# Shaping a minibinder for a NifU domain

Our target is a NIF system FeS cluster assembly NifU C-terminal domain-containing protein from Coriobacteriia.

Here is its sequence: MAVNRELLEATLDVIRQSLQADGGDVELIDVDDDGTVTLEMTGACAGCPMSAYDMSEGIERILIEHVPGVTHVRPAMM

We start from this 77-residue minibinder: SRLLMLRRIKAIRRDFVRKLRRALRRFRRRMRRLLRSGHYSAADVQAIIRDYLRAHLRLIDEAVALIAEAMEDDENQ

The predicted pose of the binder on its target:
């Protein structure tokens, strides 16, 4: 099943707003044919650096649950 | 219609930002209170951070669910 790109981008807009409120950001790097979405997340919540890792796991669950075609989300740690 | 869908999504995002700002203010207030107490542990700090993370993710999940509904409704006319 192909990733629903319109819903993916609308969802990422919400996530971007959320990260920007905490001084971060997110960029969509790639969506491949097997449903893997690669995101680059930058910055951390001011005063809560540990939340960045827990946030990415939660974001993955949200994308898989709500965006048809998404199977995995991974960081662009390059 | 597509215009109605886009207006719904804009309203959802606006409501999301408002709720997130409220959660952040609560987080800052709780953290300040804890630090001023002069007697706290790493576990106390992590509990406040964890509560904020959970509230934050819940707000994202709620907004995304509403956006998905708005797009589904537009698809079905």
């Amino acid at each position: 099943m192909a990733v629903n790109r319109e819903l993916l981008e609308a969802t990422l807009d919400v996530i971007r707003q959320s990260l920007q409120a905490d001084g971060g950001d997110v960029e969509l790097i790639d969506v491949d044919d097997d449903g893997t979405v690669t995101l680059e997340m930058t910055g951390a919540c001011a005063g809560c650096p540990m939340s960045a890792y827990d946030m990415s796991e939660g974001i993955e669950r949200i994308l898989i649950e709500h965006v048809p075609g998404v199977t995995h989300v991974r960081p662009a740690m390059m | 219609s597509r215009l109605l869908m886009l207006r719904r999504i804009k309203a959802i995002r606006r409501d999301f930002v408002r709720k997130l700002r409220r959660a952040l203010r609560r987080f800052r207030r709780r953290m300040r209170r804890l630090l001023r107490s002069g007697h706290y542990s790493a576990a106390d700090v992590q509990a406040i951070i964890r509560d904020y993370l959970r509230a934050h993710l819940r707000l994202i999940d709620e907004a995304v669910a509403l956006i998905a509904e708005a797009m589904e409704d537009d698809e079905n006319q």

The site on the target is mostly helical, running from Glu6 to Asp22 and from Asp54 to His66, with a loop contributing Pro49 and Met50. Two binder helices lie against it.

Every structure and verdict here is a computer model's reading of the interface, and none is a laboratory measurement. All mutations are in the binder, and each variant is built from and compared with the best design so far, the incumbent.

## Leucine in place of Ala65

We begin on the binder's second helix, where Ala65 just grazes the target's His66. With leucine, the modelled interaction gets weaker, so alanine stays. Leucine does rest against His66, and the contacts leave the loss unexplained.

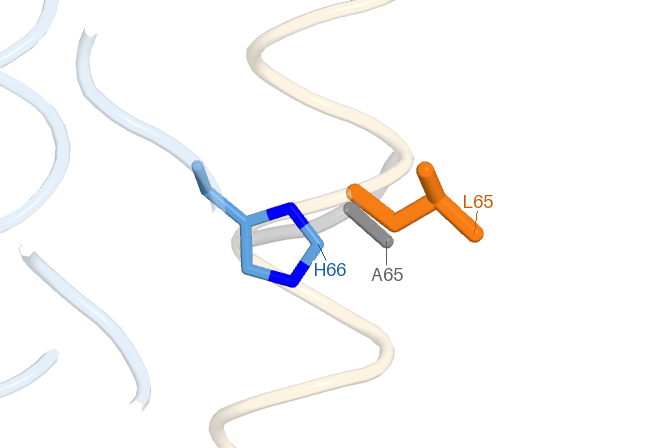
Leucine in place of Ala65 near the target's His66, with the old side chain gray, the new one orange and target residues blue. Here and below, any dashes link polar atoms that lie close in one sampled model; a bond that most other predictions lack is treated as absent in the text.

## Arginine in place of Phe16

On the first helix, Phe16 lies against the target's Val14 and Ser18. The arginine variant scores far below the incumbent, and the model cannot place it reliably. A long, charged side chain probably sits poorly beside nonpolar Val14.

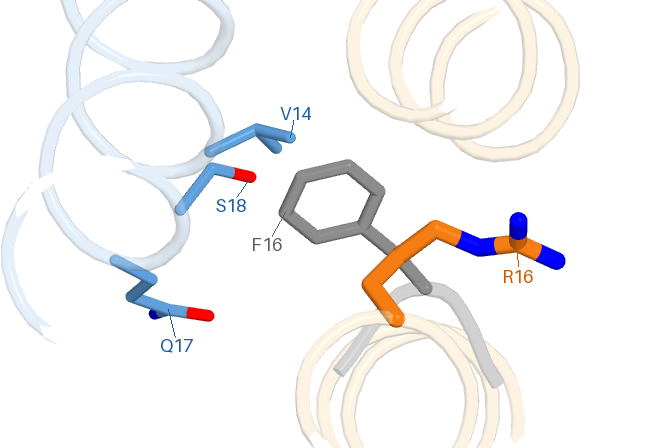
Arginine in place of Phe16, with the target's Val14, Gln17 and Ser18.

## Alanine in place of Arg13

One turn away, Arg13 forms a salt bridge with the target's Asp13 and a hydrogen bond to its Gln17. Alanine is predicted to bind worse, with no dependable placement. A methyl group may simply be too short to reach this patch.

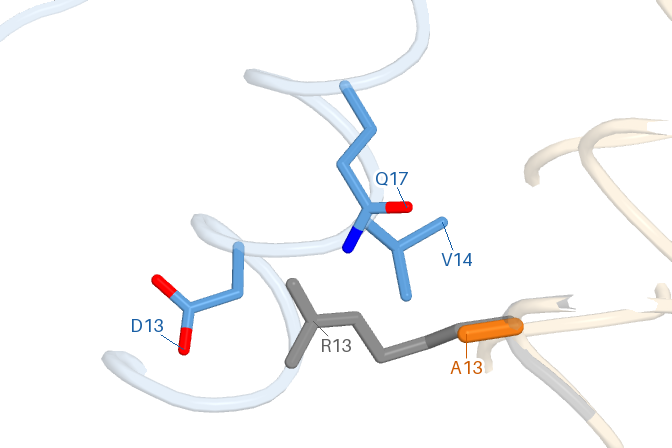
Alanine in place of Arg13, with the target's Asp13, Val14 and Gln17.

## Asparagine in place of Leu20, arginine in place of Leu53, glutamate in place of Ile60

Leu20, on the first helix, meets the target's Ser18. On the second, Leu53 covers the target's Met55, and Ile60 its Ser18 and Ile62. The modelled interaction gets far weaker, and the arrangement becomes uncertain. Burying polar and charged groups is the likely cost, though we cannot single out one mutation.

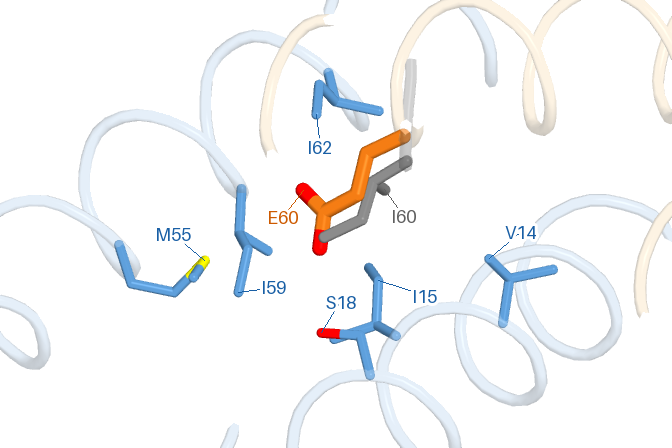
Glutamate in place of Ile60, overlaid on the earlier design's pose, near the target's Ile15, Ser18 and Ile62.

## Histidine in place of Val64

Val64, on the second helix, nestles among the target's Thr11, Ile62 and His66. This variant is predicted to bind far worse, and no convincing complex emerges. The niche probably suits a compact hydrocarbon better than a larger, polar ring.

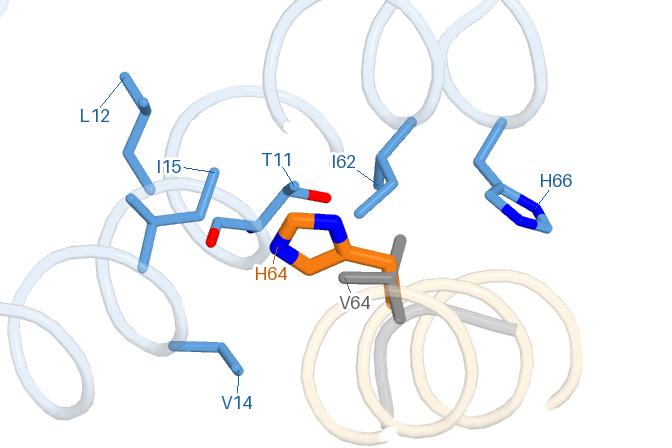
Histidine in place of Val64, overlaid on the earlier design's pose, near the target's Thr11, Ile62 and His66.

## Lysine in place of Ile49

Early in the second helix, Ile49 leans on the target's Cys48. Lysine scores above the starting design, and this variant becomes the incumbent. The new side chain only brushes the target's Pro49, so its contacts do not explain the gain. Perhaps this edge position suits a residue comfortable in water.

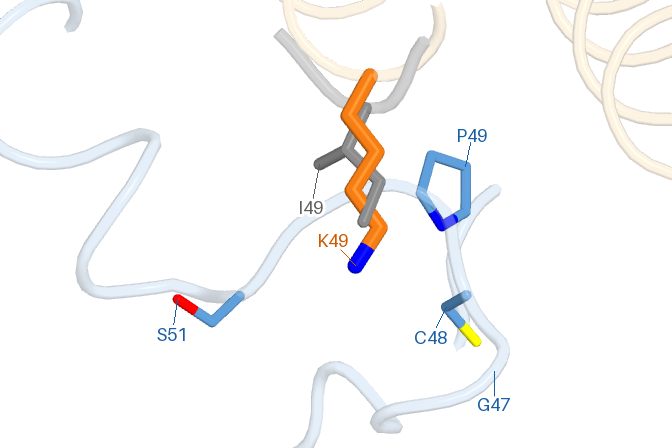
Lysine in place of Ile49, with the target's Gly47, Cys48, Pro49 and Ser51.

## Tyrosine in place of Phe16

This mutation adds a hydroxyl to the ring resting on the target's Val14 and Ser18. The modelled interaction weakens, and the incumbent stands. Tyrosine keeps only the Val14 contact, while the binder's Tyr52 loses its hydrogen bond to the target's Asp22. Accommodating the hydroxyl may shift the binder.

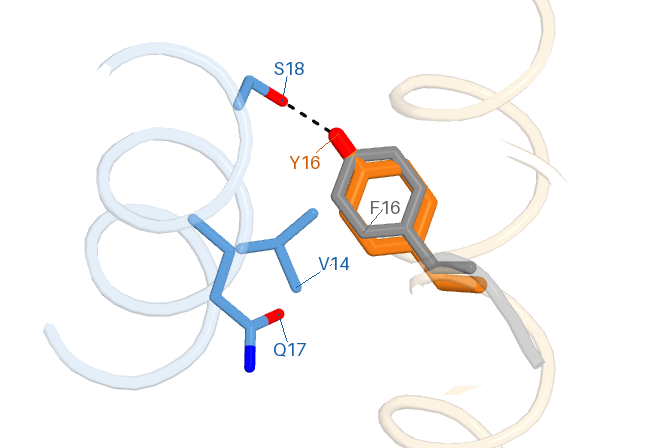
Tyrosine in place of Phe16, with the target's Val14, Gln17 and Ser18.

## Arginine in place of Val17, isoleucine in place of Lys49, alanine in place of Ile67

These positions make only glancing contact: Val17 with the target's Gln17, Lys49 with its Pro49, and Ile67 with its Leu7, Ala10 and Val14. The variant scores far below the incumbent and has no trustworthy pose. Undoing the lysine gain plausibly contributes, but the other mutations may matter too.

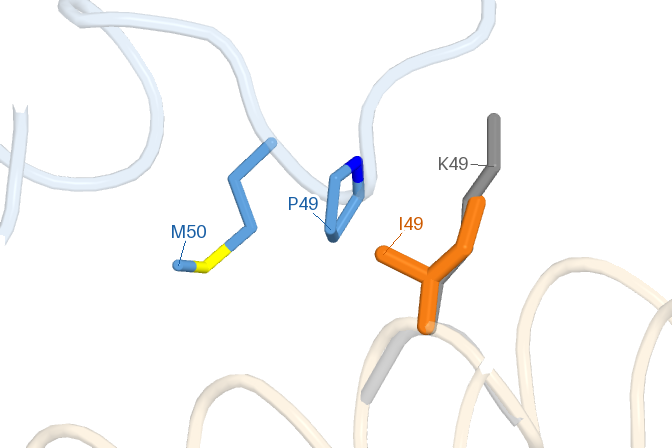
Isoleucine in place of Lys49, overlaid on the earlier design's pose, with the target's Pro49 and Met50.

## Phenylalanine in place of Met71

Toward the end of the second helix, Met71 lies on the target's Glu6 and Leu7. Phenylalanine is predicted to bind better, and we carry it forward. It keeps both contacts and adds the target's Ala10, suggesting that a broad, rigid ring covers this surface more fully.

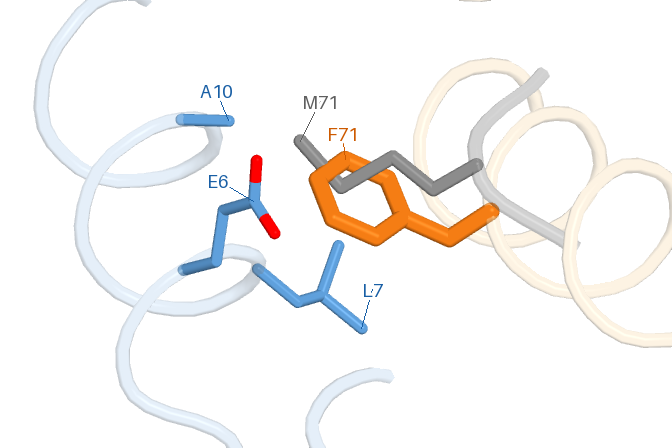
Phenylalanine in place of Met71, with the target's Glu6, Leu7 and Ala10.

## Asparagine in place of Phe16, methionine in place of Leu53, alanine in place of Glu75

Here Phe16 contacts the target's Val14 and Ser18, Leu53 meets its Asp54 and Met55, and Glu75, near the binder's tail, skims its Asn4. The modelled interaction gets stronger, and all three mutations enter the incumbent.

Asn16 hydrogen-bonds to the target's Ser18, Met53 settles on its Met50 and Asp54, and Ala75 has no lasting partner. Elsewhere, Leu24 gains the target's Pro49 and Ile67 its Val14, while Leu20 loses its Ala21 and His56 gives up a hydrogen bond to Ser18. The interface seems to resettle, and no single mutation can take the credit.

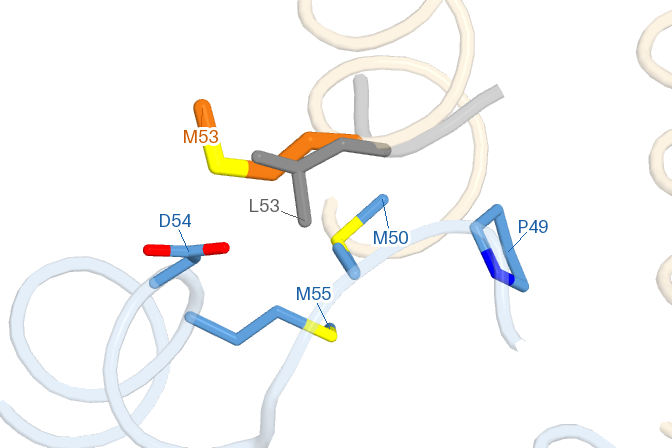
Methionine in place of Leu53, with the target's Pro49, Met50, Asp54 and Met55.

## Asparagine in place of Tyr52, leucine in place of Asp61, aspartate in place of Val64

Along the second helix, Tyr52 hydrogen-bonds to the target's Asp22 and touches its Pro49 and Met50. Asp61 meets the target's Ile62 and hydrogen-bonds to its His66, close to the like charge of its Glu65. Val64 occupies the niche we saw earlier.

The variant is predicted to bind far worse, with its position unresolved. A buried charge at 64 is a plausible cause, as is removing two hydrogen-bonding side chains' original contacts.

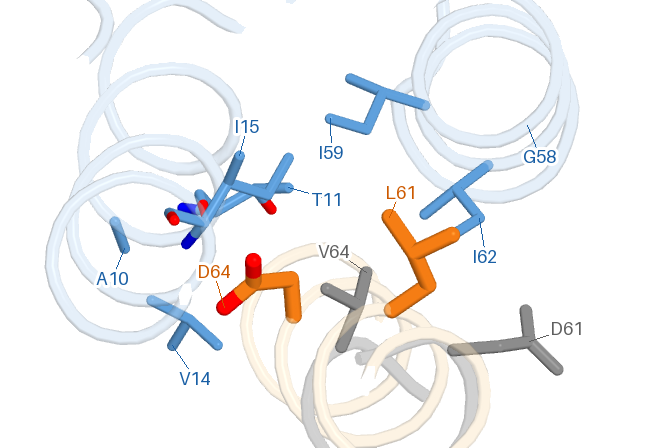
Leucine in place of Asp61 and aspartate in place of Val64, overlaid on the earlier design's pose, near the target's Thr11, Gly58 and Ile62.

## Arginine in place of Ala68

Ala68, on the second helix, now scarcely reaches the target's Leu7 and His66. Arginine scores about level with the incumbent, so alanine remains. The new side chain lies along His66 and hydrogen-bonds to the backbone of the target's Glu65. The cost of immobilizing it may cancel that benefit.

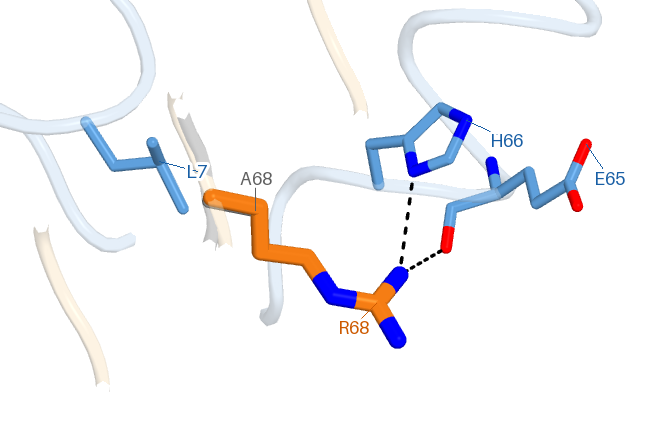
Arginine in place of Ala68, with the target's Leu7, Glu65 and His66.

## Methionine in place of Leu24, tryptophan in place of Phe27, leucine in place of Tyr52

All three original residues touch the target's Pro49, and Tyr52 also engages its Asp22 and Met50. Predicted binding is essentially unchanged, and the incumbent stays.

Trp27 and Leu52 still meet Pro49, while Met24 grazes the target's Ala21 and Asp22. The tyrosine's hydrogen bond is gone, and the binder's His56 takes over from Asn16 in bonding to the target's Ser18. Gains and losses apparently balance.

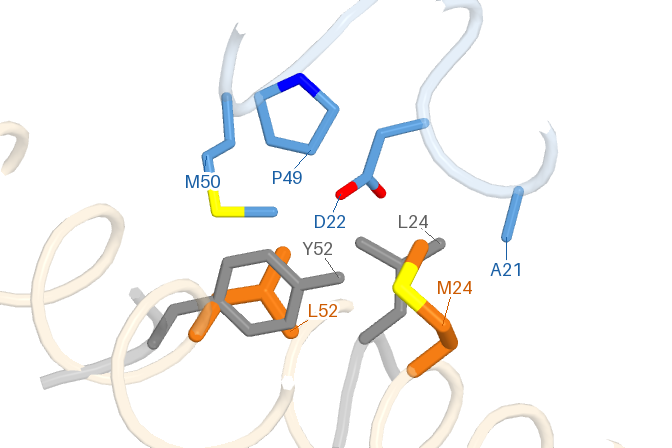
Leucine in place of Tyr52 and methionine in place of Leu24, with the target's Ala21, Asp22, Pro49 and Met50.

## Tryptophan in place of Asn16

In the incumbent, Asn16 hydrogen-bonds to the target's Ser18. With tryptophan, the modelled interaction gets weaker, so we keep asparagine. The ring spreads over the target's Val14, Gln17 and Ser18, and the binder's His56 regains a bond to Ser18. However, the binder's Val17, Leu24 and Ile67 all lose packing, so the extra bulk may disturb the wider fit.

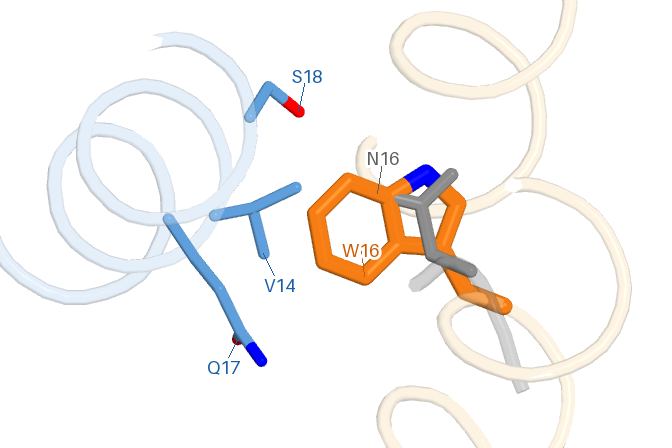
Tryptophan in place of Asn16, with the target's Val14, Gln17 and Ser18.

## Leucine in place of Asn16, leucine in place of Met53, glutamine in place of Val64

Asn16 bonds to the target's Ser18, Met53 touches its Met50 and Asp54, and Val64 its Thr11, Ile62 and His66. This combination scores far below the incumbent and cannot be placed with confidence. Glutamine is a natural suspect, given the other polar residues tried at 64, but its effect is not isolated.

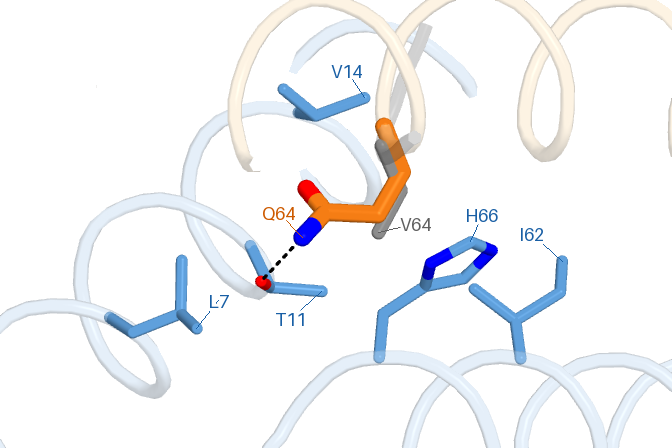
Glutamine in place of Val64, near the target's Thr11, Ile62 and His66.

## Leucine in place of Arg13, lysine in place of Val17, methionine in place of Phe71

Arg13 now rests on the target's Val14 and hydrogen-bonds to its Gln17, which Val17 also touches. Phe71 covers the target's Glu6, Leu7 and Ala10. The modelled interaction holds about steady, and the mutations are not adopted.

Leu13 contacts the target's Asp13, Val14 and Gln17, with a backbone hydrogen bond to Gln17. Lys17 hardly reaches that glutamine, and Met71 loses Ala10. Leucine's packing may offset giving up the ring.

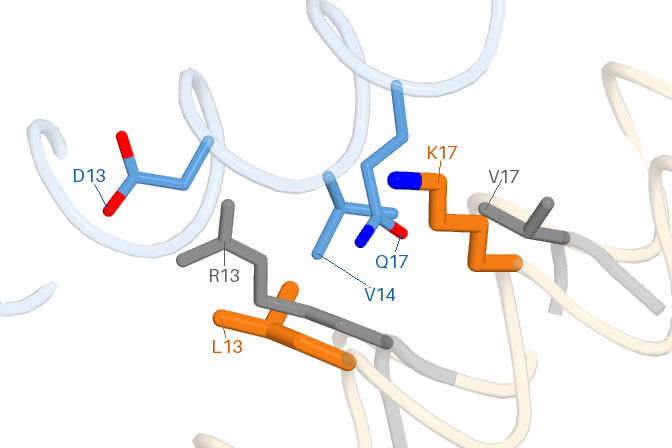
Leucine in place of Arg13 and lysine in place of Val17, with the target's Asp13, Val14 and Gln17.

## What this target wants

The best design carries Asn16, Lys49, Met53, Phe71 and Ala75, and is predicted to bind far better than the start, with a confidently modelled interface.

Here is its sequence: SRLLMLRRIKAIRRDNVRKLRRALRRFRRRMRRLLRSGHYSAADVQAIKRDYMRAHLRLIDEAVALIAEAFEDDANQ

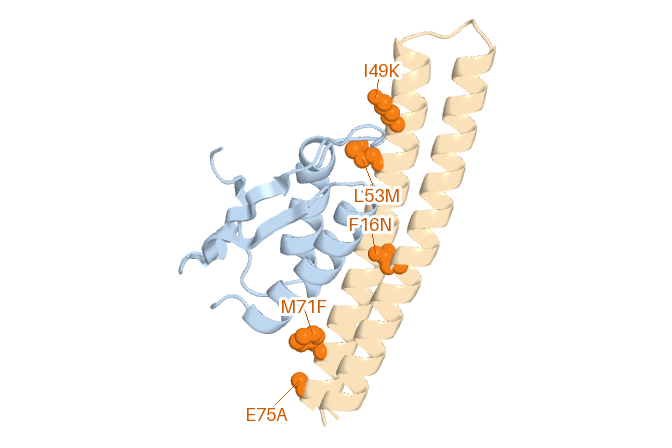
The whole final complex, with the target pale blue, the binder pale orange and side chains that differ from the start as orange spheres.

The predictions favor a nonpolar stripe along the binder's second helix: Met53, Leu57, Ile60, Val64, Ile67 and Phe71. Position 64 appears to need a compact hydrophobic residue, while at 71 an aromatic ring outdoes methionine. The binder's Tyr52, His56 and Asp61 add hydrogen bonds alongside, and at the edge, lysine is preferred to isoleucine at 49.

On the first helix, Arg2 pairs with the target's Glu6, and Leu24 and Phe27 cover its Pro49. The models favor enough length at 13 to reach the target's Val14 and Gln17, apparently without requiring a charge. At 16, asparagine does well with its companion mutations, whereas arginine, tyrosine and tryptophan each lose ground.

Above all, the predictions argue against polar or charged residues at 60 and 64: every variant carrying one fares far worse, though only histidine at 64 is tested alone. They also caution against adding bulk merely to gain contacts, since a side chain that touches more of the target need not improve the overall fit.